User: Here are the two chains, each numbered sequentially from its first residue.
Target, a bacterial dUTP diphosphatase: MKEIIKEIVQLQSNANDKAKPDWLINPPPYLRAAAVESFETLEHISSWKWWKAAKPDFKQASMEMVDILHFIVAQEIINFNGDLEATSNFITEQFNVSDTDAIPQTDIDFDMLNDAIESMSGNFIAREIDYPLFILVTRMCGLSLEGLFTWYIGKNALNNARQALGYKDGTYQKIWDGKEDNVYLVEIIETADESKASEKSLYDHVYSELLRLYQHYNG
Binder, the starting nanobody: QVQLVESGGGLVQAGDSLRLSCAASGRTSSTYAMGWFRQALGKEREFVAVINWSGTKTYYTDSVKGRFTISRDNAKNTVYLQMNSLKPEDTAVYYCARLVTSSRNLKVVNYAVLYWGQGTQVTVSS

Folding the sequences together gives this model.
């Protein structure tokens, strides 16, 4: 866990540098963004609408939790004045919990999930990060903590691969052999333990596989 | 950070009563539910009782219904467990808990705990 959190914190710092070079001095309101994404999560669950049957999209809700982690990590780097080692140690301790597995969808109490997401949103509005609550909502959305970290790294790697392959110049091909690049990301992530354990960090593995597959299909 | 501190445990005889208290400090969100769990030696922690924010809804595990009463005083940020007609089977470490739930579904109560107290020992001799 400590090593994957260290990787995430470094990746977040690099992403922040690219998005807004003076972010350490003039930080954007990261927790406002987290609050907005929390309401997006509630929309994907869609069970708050008392006038119609819910059609929850747990996949999309879980991806919003990955986006929220982005803003949590960014804010913690600010809270530690850019000290990435201190940030990594703190976040590692917050995620050191006994229950890390996704909660099966059949066990979900939707009233509780709605209440939890709203409470999480309220904490972000108050500029507070409640890690036990964030972890619970993540697991209720069908995502384990391992899955949360894996998907964070995978989405970061895909974004960087897109940039390296000409996204900004408009030359990047998002469709590879008739499928979106995200489909290949899912496949790489789902097989990563078999491949990466002997050679590379998860980021390096995902990034290099994305580049390899892009060259194969679009080269 | 939320901190929960239990008190009122001790050694009593079967048939006696005890009142446990749990003082909450730190972040004081008004919407959290509060509960009690217990762990007997060599067993898993089990649900005992939960009370919603307003104190209007309470739920109990079957083995304590009619004997235990959960209540709260929001002005003092304190939750109580009144334990009457104590049995040796009630011997355990009792933990206060803060939960996210406002739901009736006690089935999921075990995964809804956000914060645990340190625990207080209750020992009931026969």
């Amino acid at each position: 866990m400590k090593e994957i959190i260290k990787e995430i914190v470094q990746l977040q710092s690099n992403a922040n540098d690219k998005a807004k070079p003076d972010w350490l001095i003039n930080p954007p309101p990261y927790l406002r963004a987290a609050a907005v994404e929390s309401f997006e999560t509630l929309e994907h669950i869609s069970s708050w609408k008392w006038w119609k049957a819910a059609k929850p999209d747990f996949k999309q809700a879980s991806m919003e939790m990955v986006d929220i982690l982005h803003f949590i990590v960014a804010q913690e780097i600010i809270n530690f004045n850019g000290d990435l080692e201190a940030t990594s140690n703190f976040i590692t301790e917050q995620f050191n919990v006994s229950d890390t597995d996704a909660i099966p969808q059949t066990d979900i109490d939707f009233d509780m999930l709605n209440d939890a997401i709203e409470s999480m949103s309220g904490n972000f509005i108050a500029r507070e990060i409640d890690y036990p609550l964030f972890i619970l909502v993540t697991r209720m959305c069908g995502l384990s903590l391992e899955g949360l970290f894996t998907w964070y790294i995978g989405k970061n790697a895909l974004n960087n691969a897109r940039q390296a392959l000409g996204y900004k110049d408009g030359t990047y091909q998002k469709i590879w052999d008739g499928k979106e690049d995200n489909v290949y990301l899912v496949e790489i992530i789902e097989t990563a333990d078999e491949s990466k354990a002997s050679e590379k960090s998860l980021y390096d593995h995902v990034y290099s596989e994305l580049l390899r597959l892009y060259q194969h299909y679009n080269g | 950070q939320v901190q929960l501190v239990e008190s009122g445990g001790g050694l009593v005889q079967a048939g006696d009563s005890l009142r446990l208290s749990c003082a909450a400090s730190g972040r004081t969100s008004s919407t959290y539910a509060m509960g009690w769990f217990r762990q007997a030696l060599g067993k898993e922690r089990e649900f005992v009782a939960v009370i919603n924010w307003s104190g209007t809804k309470t739920y109990y595990t079957d083995s304590v219904k009619g004997r235990f009463t959960i209540s709260r005083d929001n002005a003092k940020n304190t939750v109580y467990l009144q334990m009457n007609s104590l049995k040796p089977e009630d011997t355990a470490v009792y933990y206060c808990a803060r939960l996210v739930t406002s739901s009736r579904n006690l089935k999921v109560v075990n995964y809804a705990v956000l914060y645990w107290g340190q625990g207080t020992q209750v020992t009931v001799s026969s």
What does the nanobody meet on the target?

Advisor: It meets a patch of helices and loops that is both greasy and acidic. The target's Ile103, Met112, Ala116, Pro132, Leu133, Leu136 and Met140 give nonpolar surface, while its Asp107, Asp109, Asp111, Asp115 and Asp130 bring negative charge. Most binder contacts come from CDR3: Val100, Val108, Tyr111, Ala112 and Leu114 cover nonpolar surface, and Ser102 and Ser103 hydrogen-bond to target Asp115 and Asp109. In CDR1, Arg27 forms a salt bridge with target Glu128. The structures and binding effects discussed here are plausible, but they are computed, not measured.

User: Take p.Ser103Thr first. It keeps the hydroxyl in CDR3 and adds a methyl group. What happens?

Advisor: The modelled interface holds level, so the starting design remains the parent. Ser103 hydrogen-bonds to target Asp109; Thr103 gives that up and rests against target Met112 instead. Nearby, the binder's Thr101 picks up a hydrogen bond to target Asp115. One polar contact goes and another appears, which may be why the balance barely moves.

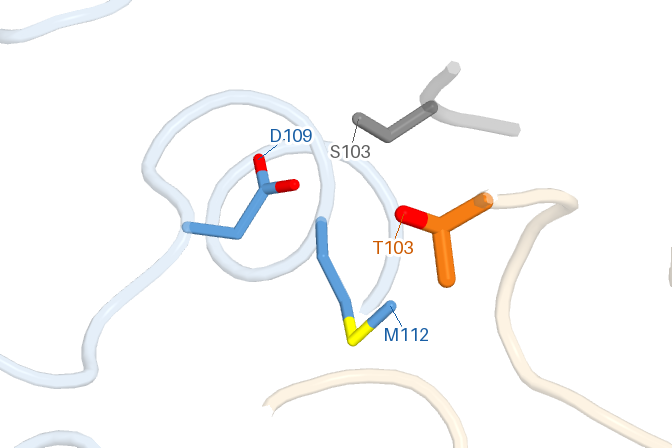
Close-up of p.Ser103Thr, with the old side chain in gray, the new one in orange and target Asp109 and Met112 in blue. Dashes in these pictures mark polar contacts in a single prediction; the description keeps to bonds found in a majority of the models.

User: Next is p.Leu114Phe, near the end of CDR3, where Leu114 lies against target Pro132, Leu133 and Leu136. Does an aromatic ring suit that surface?

Advisor: Here the modelled interface deteriorates sharply, and the parent stays. Phe114 is nonpolar like leucine, but the prediction no longer settles on a reliable placement for the nanobody. Without one, there are no new contacts to compare, and the cause stays open.

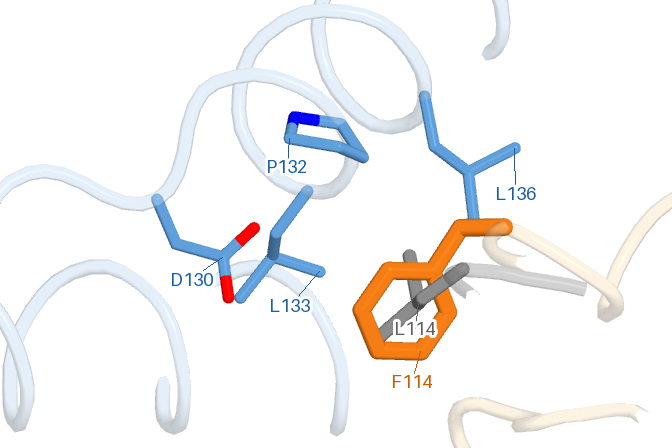
Close-up of p.Leu114Phe beside target Asp130, Pro132, Leu133 and Leu136.

User: And p.Asn110Asp? Asn110 is in CDR3 but has no steady contact with the target.

Advisor: The modelled interface deteriorates, and the parent is unchanged. The replacement is nearly the same size but adds a negative charge, and again no dependable pose emerges. A likely reason is repulsion: the target's surface here is already crowded with aspartates.

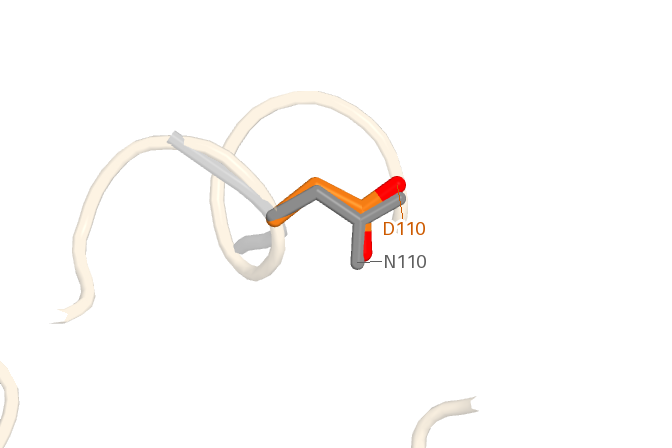
Close-up of p.Asn110Asp, with no target residue near enough to be drawn.

User: What about p.Val109Lys, next door? Val109 has no steady target contact either, and this replacement brings a positive charge.

Advisor: The modelled interface improves, and this variant becomes the parent. Lys109 itself makes no steady contact, so the changes show up elsewhere on the binder. Tyr32 in CDR1 now hydrogen-bonds to target Asn123 and lies against target Leu133, and the backbone of Ser103 hydrogen-bonds to target Asp115. In exchange, Val108 loses its contacts with target Asp109 and Met112. A positive charge facing an acidic surface is a reasonable explanation, though no direct contact proves it.

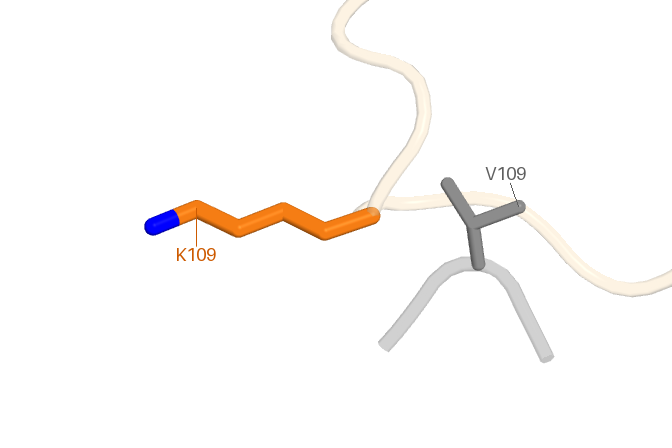
Close-up of p.Val109Lys, with no target residue near enough to be drawn.

User: With Lys109 in place, consider p.Val100Phe. Val100 is early in CDR3, against target Ala116 and Leu136.

Advisor: The modelled interface deteriorates sharply, so the parent keeps Val100. Phenylalanine offers a much larger nonpolar surface, yet the prediction finds no trustworthy pose for this variant. The contacts therefore cannot say what goes wrong.

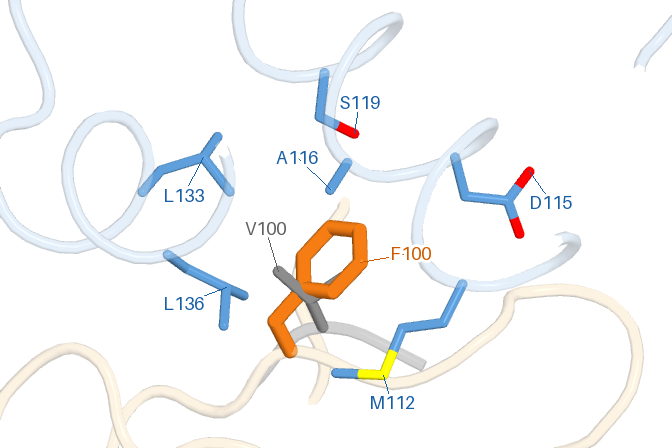
Close-up of p.Val100Phe beside target Met112, Asp115, Ala116, Ser119, Leu133 and Leu136.

User: Does p.Leu114Phe behave differently on this parent, where Leu114 touches target Pro132 and Leu133?

Advisor: The modelled interface still deteriorates, though less severely than on the starting design, and the parent stands. This time there is a pose to read. Phe114 covers target Pro132, Leu133 and Leu136, and the binder's Tyr111 gains a hydrogen bond to the backbone of target Asp109. On paper that is more contact, not less, so the contacts do not explain the loss.

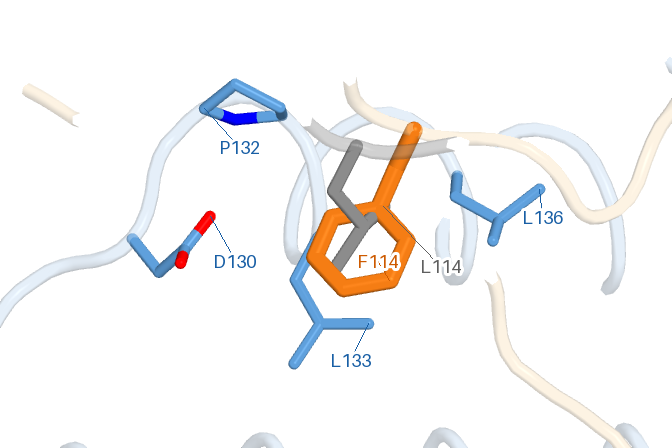
Close-up of p.Leu114Phe on the Lys109 parent, beside target Asp130, Pro132, Leu133 and Leu136.

User: Now p.Thr101Val. Thr101 sits in CDR3 and only grazes target Asp115. What does swapping its hydroxyl for a methyl do?

Advisor: The modelled interface improves, and the parent now carries Val101 as well as Lys109. The visible change is small: Val101 makes light contact with target Met112 as well as Asp115. A nonpolar side chain probably suits the methionine better, but such faint contacts are thin evidence.

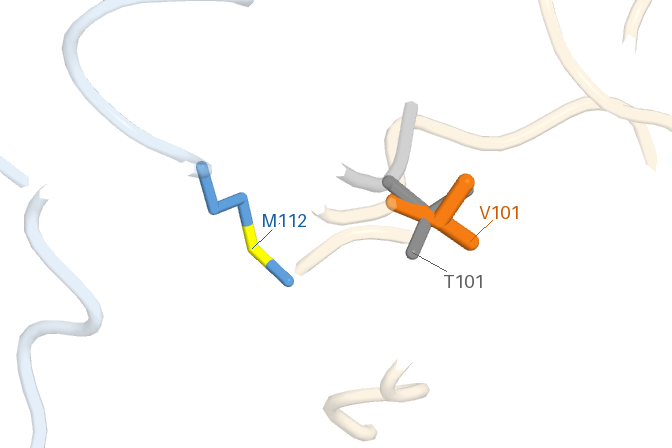
Close-up of p.Thr101Val beside target Met112.

User: Tyr111 looks busier. It lies against target Ile103, Met112, Leu136 and Met140, and its side chain hydrogen-bonds to the backbone of target Asp107 and Asp109. What does p.Tyr111Thr do?

Advisor: It makes the modelled interface deteriorate sharply, leaving the parent as it was. Threonine keeps a hydroxyl but loses the ring, and no reliable pose remains. It is probably too small to cover the nonpolar surface that tyrosine reaches.

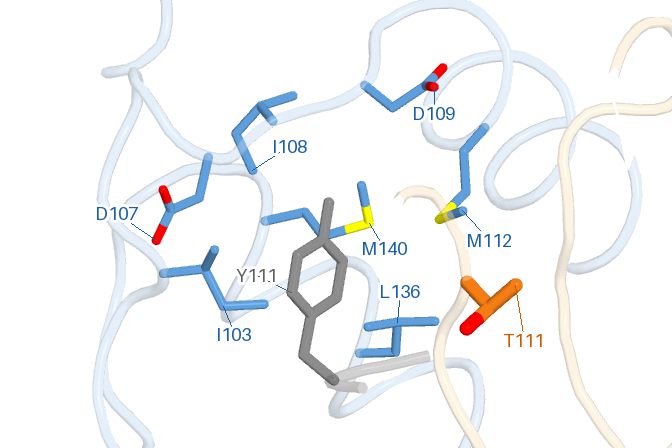
Close-up of p.Tyr111Thr beside target Ile103, Asp107, Ile108, Asp109, Met112, Leu136 and Met140.

User: Then p.Tyr111Leu, which keeps more nonpolar bulk but has no hydroxyl?

Advisor: Again the modelled interface deteriorates sharply, with no dependable pose, and the parent is kept. Leucine cannot make the side-chain hydrogen bonds to the backbone of target Asp107 and Asp109. Taken with the threonine variant, this suggests that neither a hydroxyl nor greasy bulk is enough alone.

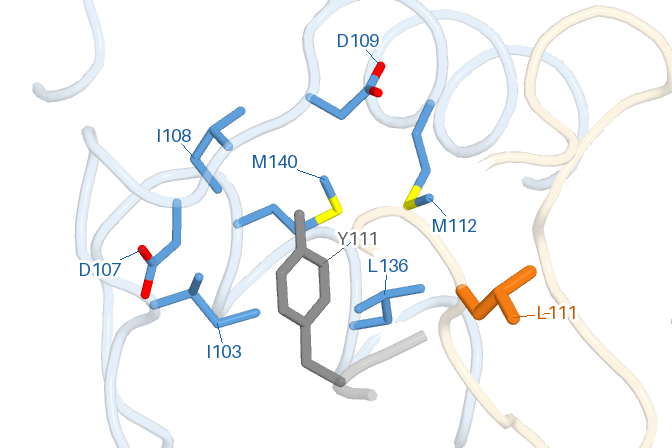
Close-up of p.Tyr111Leu beside target Ile103, Asp107, Ile108, Asp109, Met112, Leu136 and Met140.

User: Back to p.Val100Phe, now on a parent that has Val101 as well as Lys109. Val100 still touches target Ala116 and Leu136.

Advisor: On this parent the modelled interface improves, and Phe100 is carried forward. The ring spreads over target Met112, Asp115, Ala116, Ser119, Leu133 and Leu136, and the binder's Lys107 forms a salt bridge with target Asp109. There are costs: Tyr32 loses its contacts with target Asn123 and Leu133, and Tyr111 no longer touches target Met112. The wider nonpolar cover probably outweighs them. The only difference from the parent on which this replacement failed is Val101, so the benefit seems to depend on its surroundings, though the contacts do not show how.

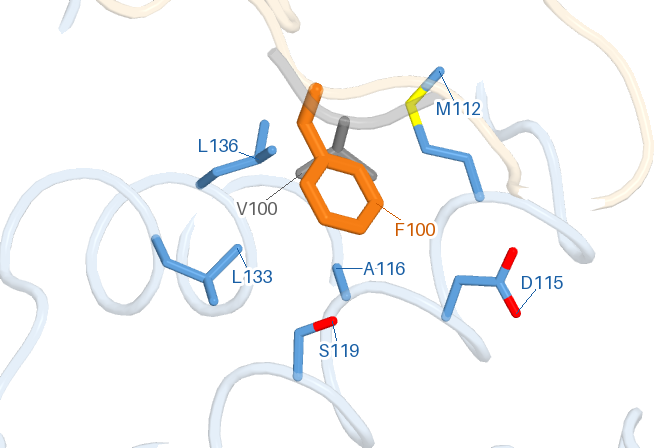
Close-up of p.Val100Phe on the Val101 and Lys109 parent, beside target Met112, Asp115, Ala116, Ser119, Leu133 and Leu136.

User: What if residue 114 gets smaller? In p.Leu114Val, the leucine starts out against target Pro132 and Leu136.

Advisor: The modelled interface improves, and Val114 joins the parent. Yet its own contacts shrink, because valine keeps target Pro132 and loses Leu136. Nothing in that exchange accounts for the gain.

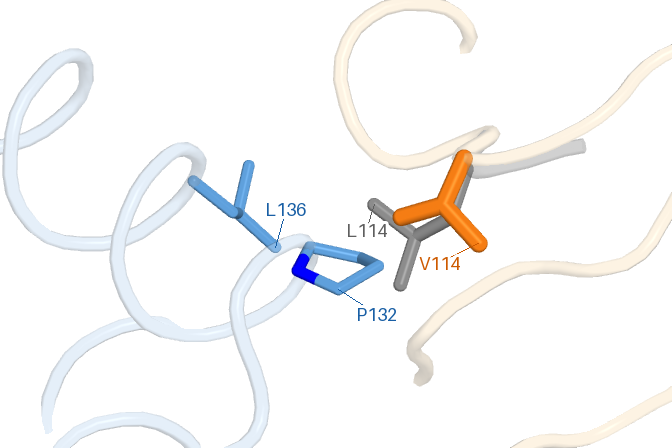
Close-up of p.Leu114Val beside target Pro132 and Leu136.

User: Does p.Tyr111Leu fare any differently on this parent? Tyr111 now lies against target Ile103, Asp107 and Met140, with its hydrogen bonds to the backbone of Asp107 and Asp109 intact.

Advisor: No, the modelled interface deteriorates sharply once more, and the parent holds. Leu111 only grazes target Met112. Other binder residues find new partners: Val114 touches target Leu136, Tyr115 touches Val97, and Trp116 hydrogen-bonds to Asp99. Meanwhile Ser102 loses contact with target Asp111, and Lys109 with Met112. The new contacts apparently do not make up for tyrosine's combination of ring and hydroxyl.

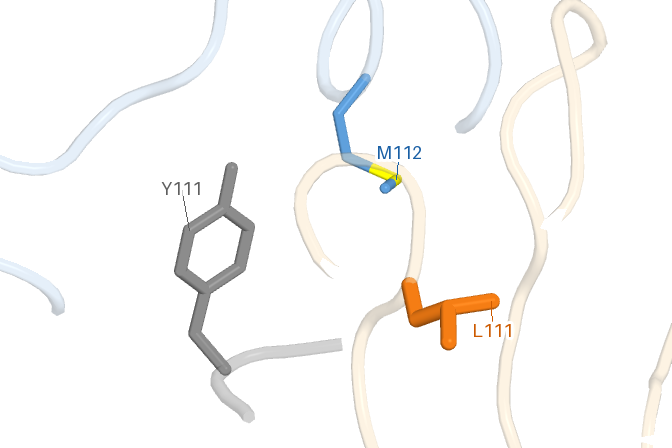
Close-up of p.Tyr111Leu on the Val114 parent, beside target Met112.

User: And p.Val114Phe, which puts the large ring where valine touches only target Pro132?

Advisor: The modelled interface stays about the same, so the parent keeps Val114. Phe114 reaches target Pro132, Leu133 and Leu136, and Tyr111 also gains contact with Leu136. Against that, the binder's Tyr32 loses its hydrogen bond to the backbone of target Leu133. Added nonpolar contact may be offset by that polar loss.

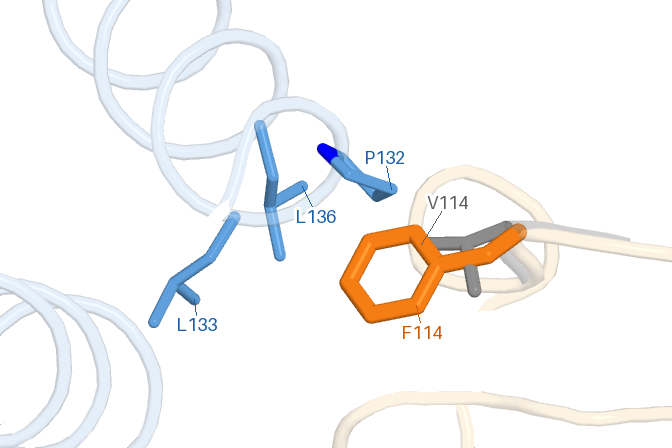
Close-up of p.Val114Phe beside target Pro132, Leu133 and Leu136.

User: That brings up Tyr32 in CDR1. It hydrogen-bonds to target Asp130, lies against it, and bonds to the backbone of Leu133. What does p.Tyr32His do?

Advisor: The modelled interface deteriorates sharply, and the parent is retained. His32 only brushes target Asp130, Pro132 and Leu133, and both hydrogen bonds are gone. Lys109 gains contact with target Asp109, while Ser102 loses Asp111. Histidine's smaller side chain probably cannot replace what tyrosine does here.

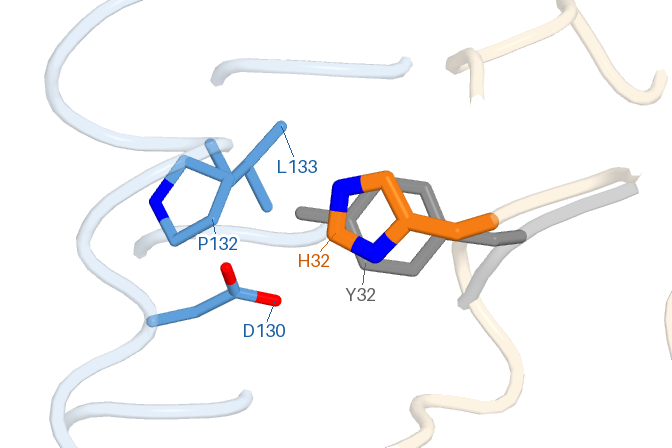
Close-up of p.Tyr32His beside target Asp130, Pro132 and Leu133.

User: Finally for CDR3, p.Phe100His exchanges the broad nonpolar ring for a smaller, more polar one. How does it do?

Advisor: The modelled interface deteriorates, and Phe100 stays. His100 gains hydrogen bonds to the backbone of target Met112 and Ala116, but loses contact with Ser119 and Leu133. Elsewhere on the binder, Thr31 gains contact with target Leu133, Ser102 loses its hydrogen bond to Asp115, and Arg104 loses its salt bridge with Asp111. The new polar contacts probably do not repay the lost cover and charge pairing.

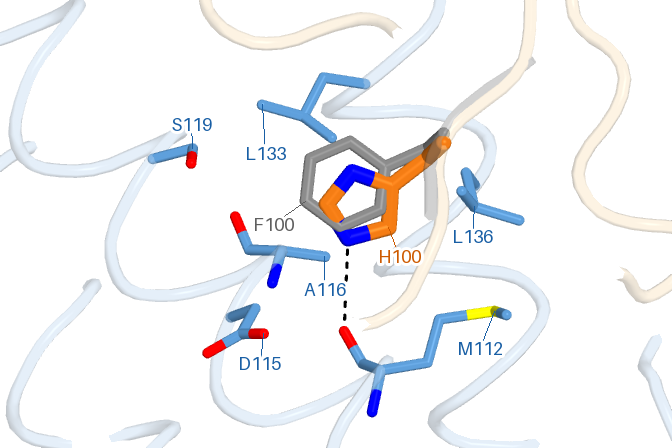
Close-up of p.Phe100His beside target Met112, Asp115, Ala116, Ser119, Leu133 and Leu136.

User: Which design stands as the best, then?

Advisor: The parent from that comparison, which carries p.Val100Phe + p.Thr101Val + p.Val109Lys + p.Leu114Val. Its modelled interface is far better than the starting design's, and its predicted pose is confident.
Best design: QVQLVESGGGLVQAGDSLRLSCAASGRTSSTYAMGWFRQALGKEREFVAVINWSGTKTYYTDSVKGRFTISRDNAKNTVYLQMNSLKPEDTAVYYCARLFVSSRNLKVKNYAVVYWGQGTQVTVSS

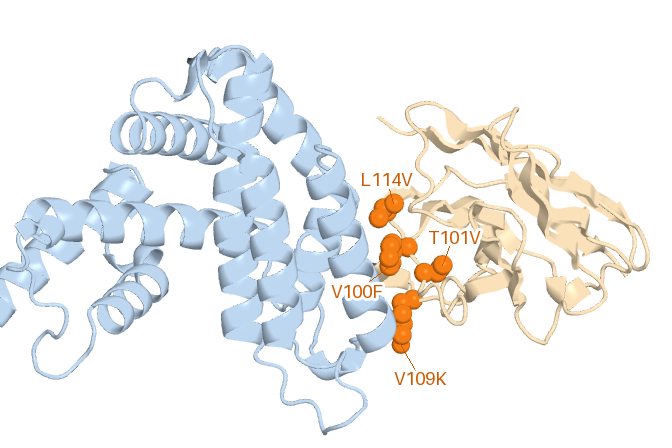
The whole complex, with the target in pale blue, the nanobody in pale orange and the side chains that differ from the start as orange spheres.

User: So what does this target want from a binder?

Advisor: The predictions favor a broad nonpolar center with polar and positive groups around it. Tyr111 is the clearest anchor: it needs both a large ring and a hydroxyl, since threonine and leucine both fail there. Tyr32 also looks important, judging from its one replacement. Position 100 favors phenylalanine over histidine, and over valine once Val101 is present, but not before.

Positive charge suits the aspartates. Lys109 helps, and Arg104 and Lys107 pair with target Asp111 and Asp109, although neither was itself replaced. Ser102 and Ser103 add hydrogen bonds to target Asp115, and threonine at 103 is tolerated. A small nonpolar side chain is favored at 101, on light evidence.

Position 114 is less settled. Valine beats leucine on the later parent, while phenylalanine ranges from harmful to neutral depending on the background, so more contact there is no guarantee of a better prediction. What to avoid is clearer: added negative charge near position 110, and any trade of Tyr111 or Tyr32 for a side chain that cannot do the same work.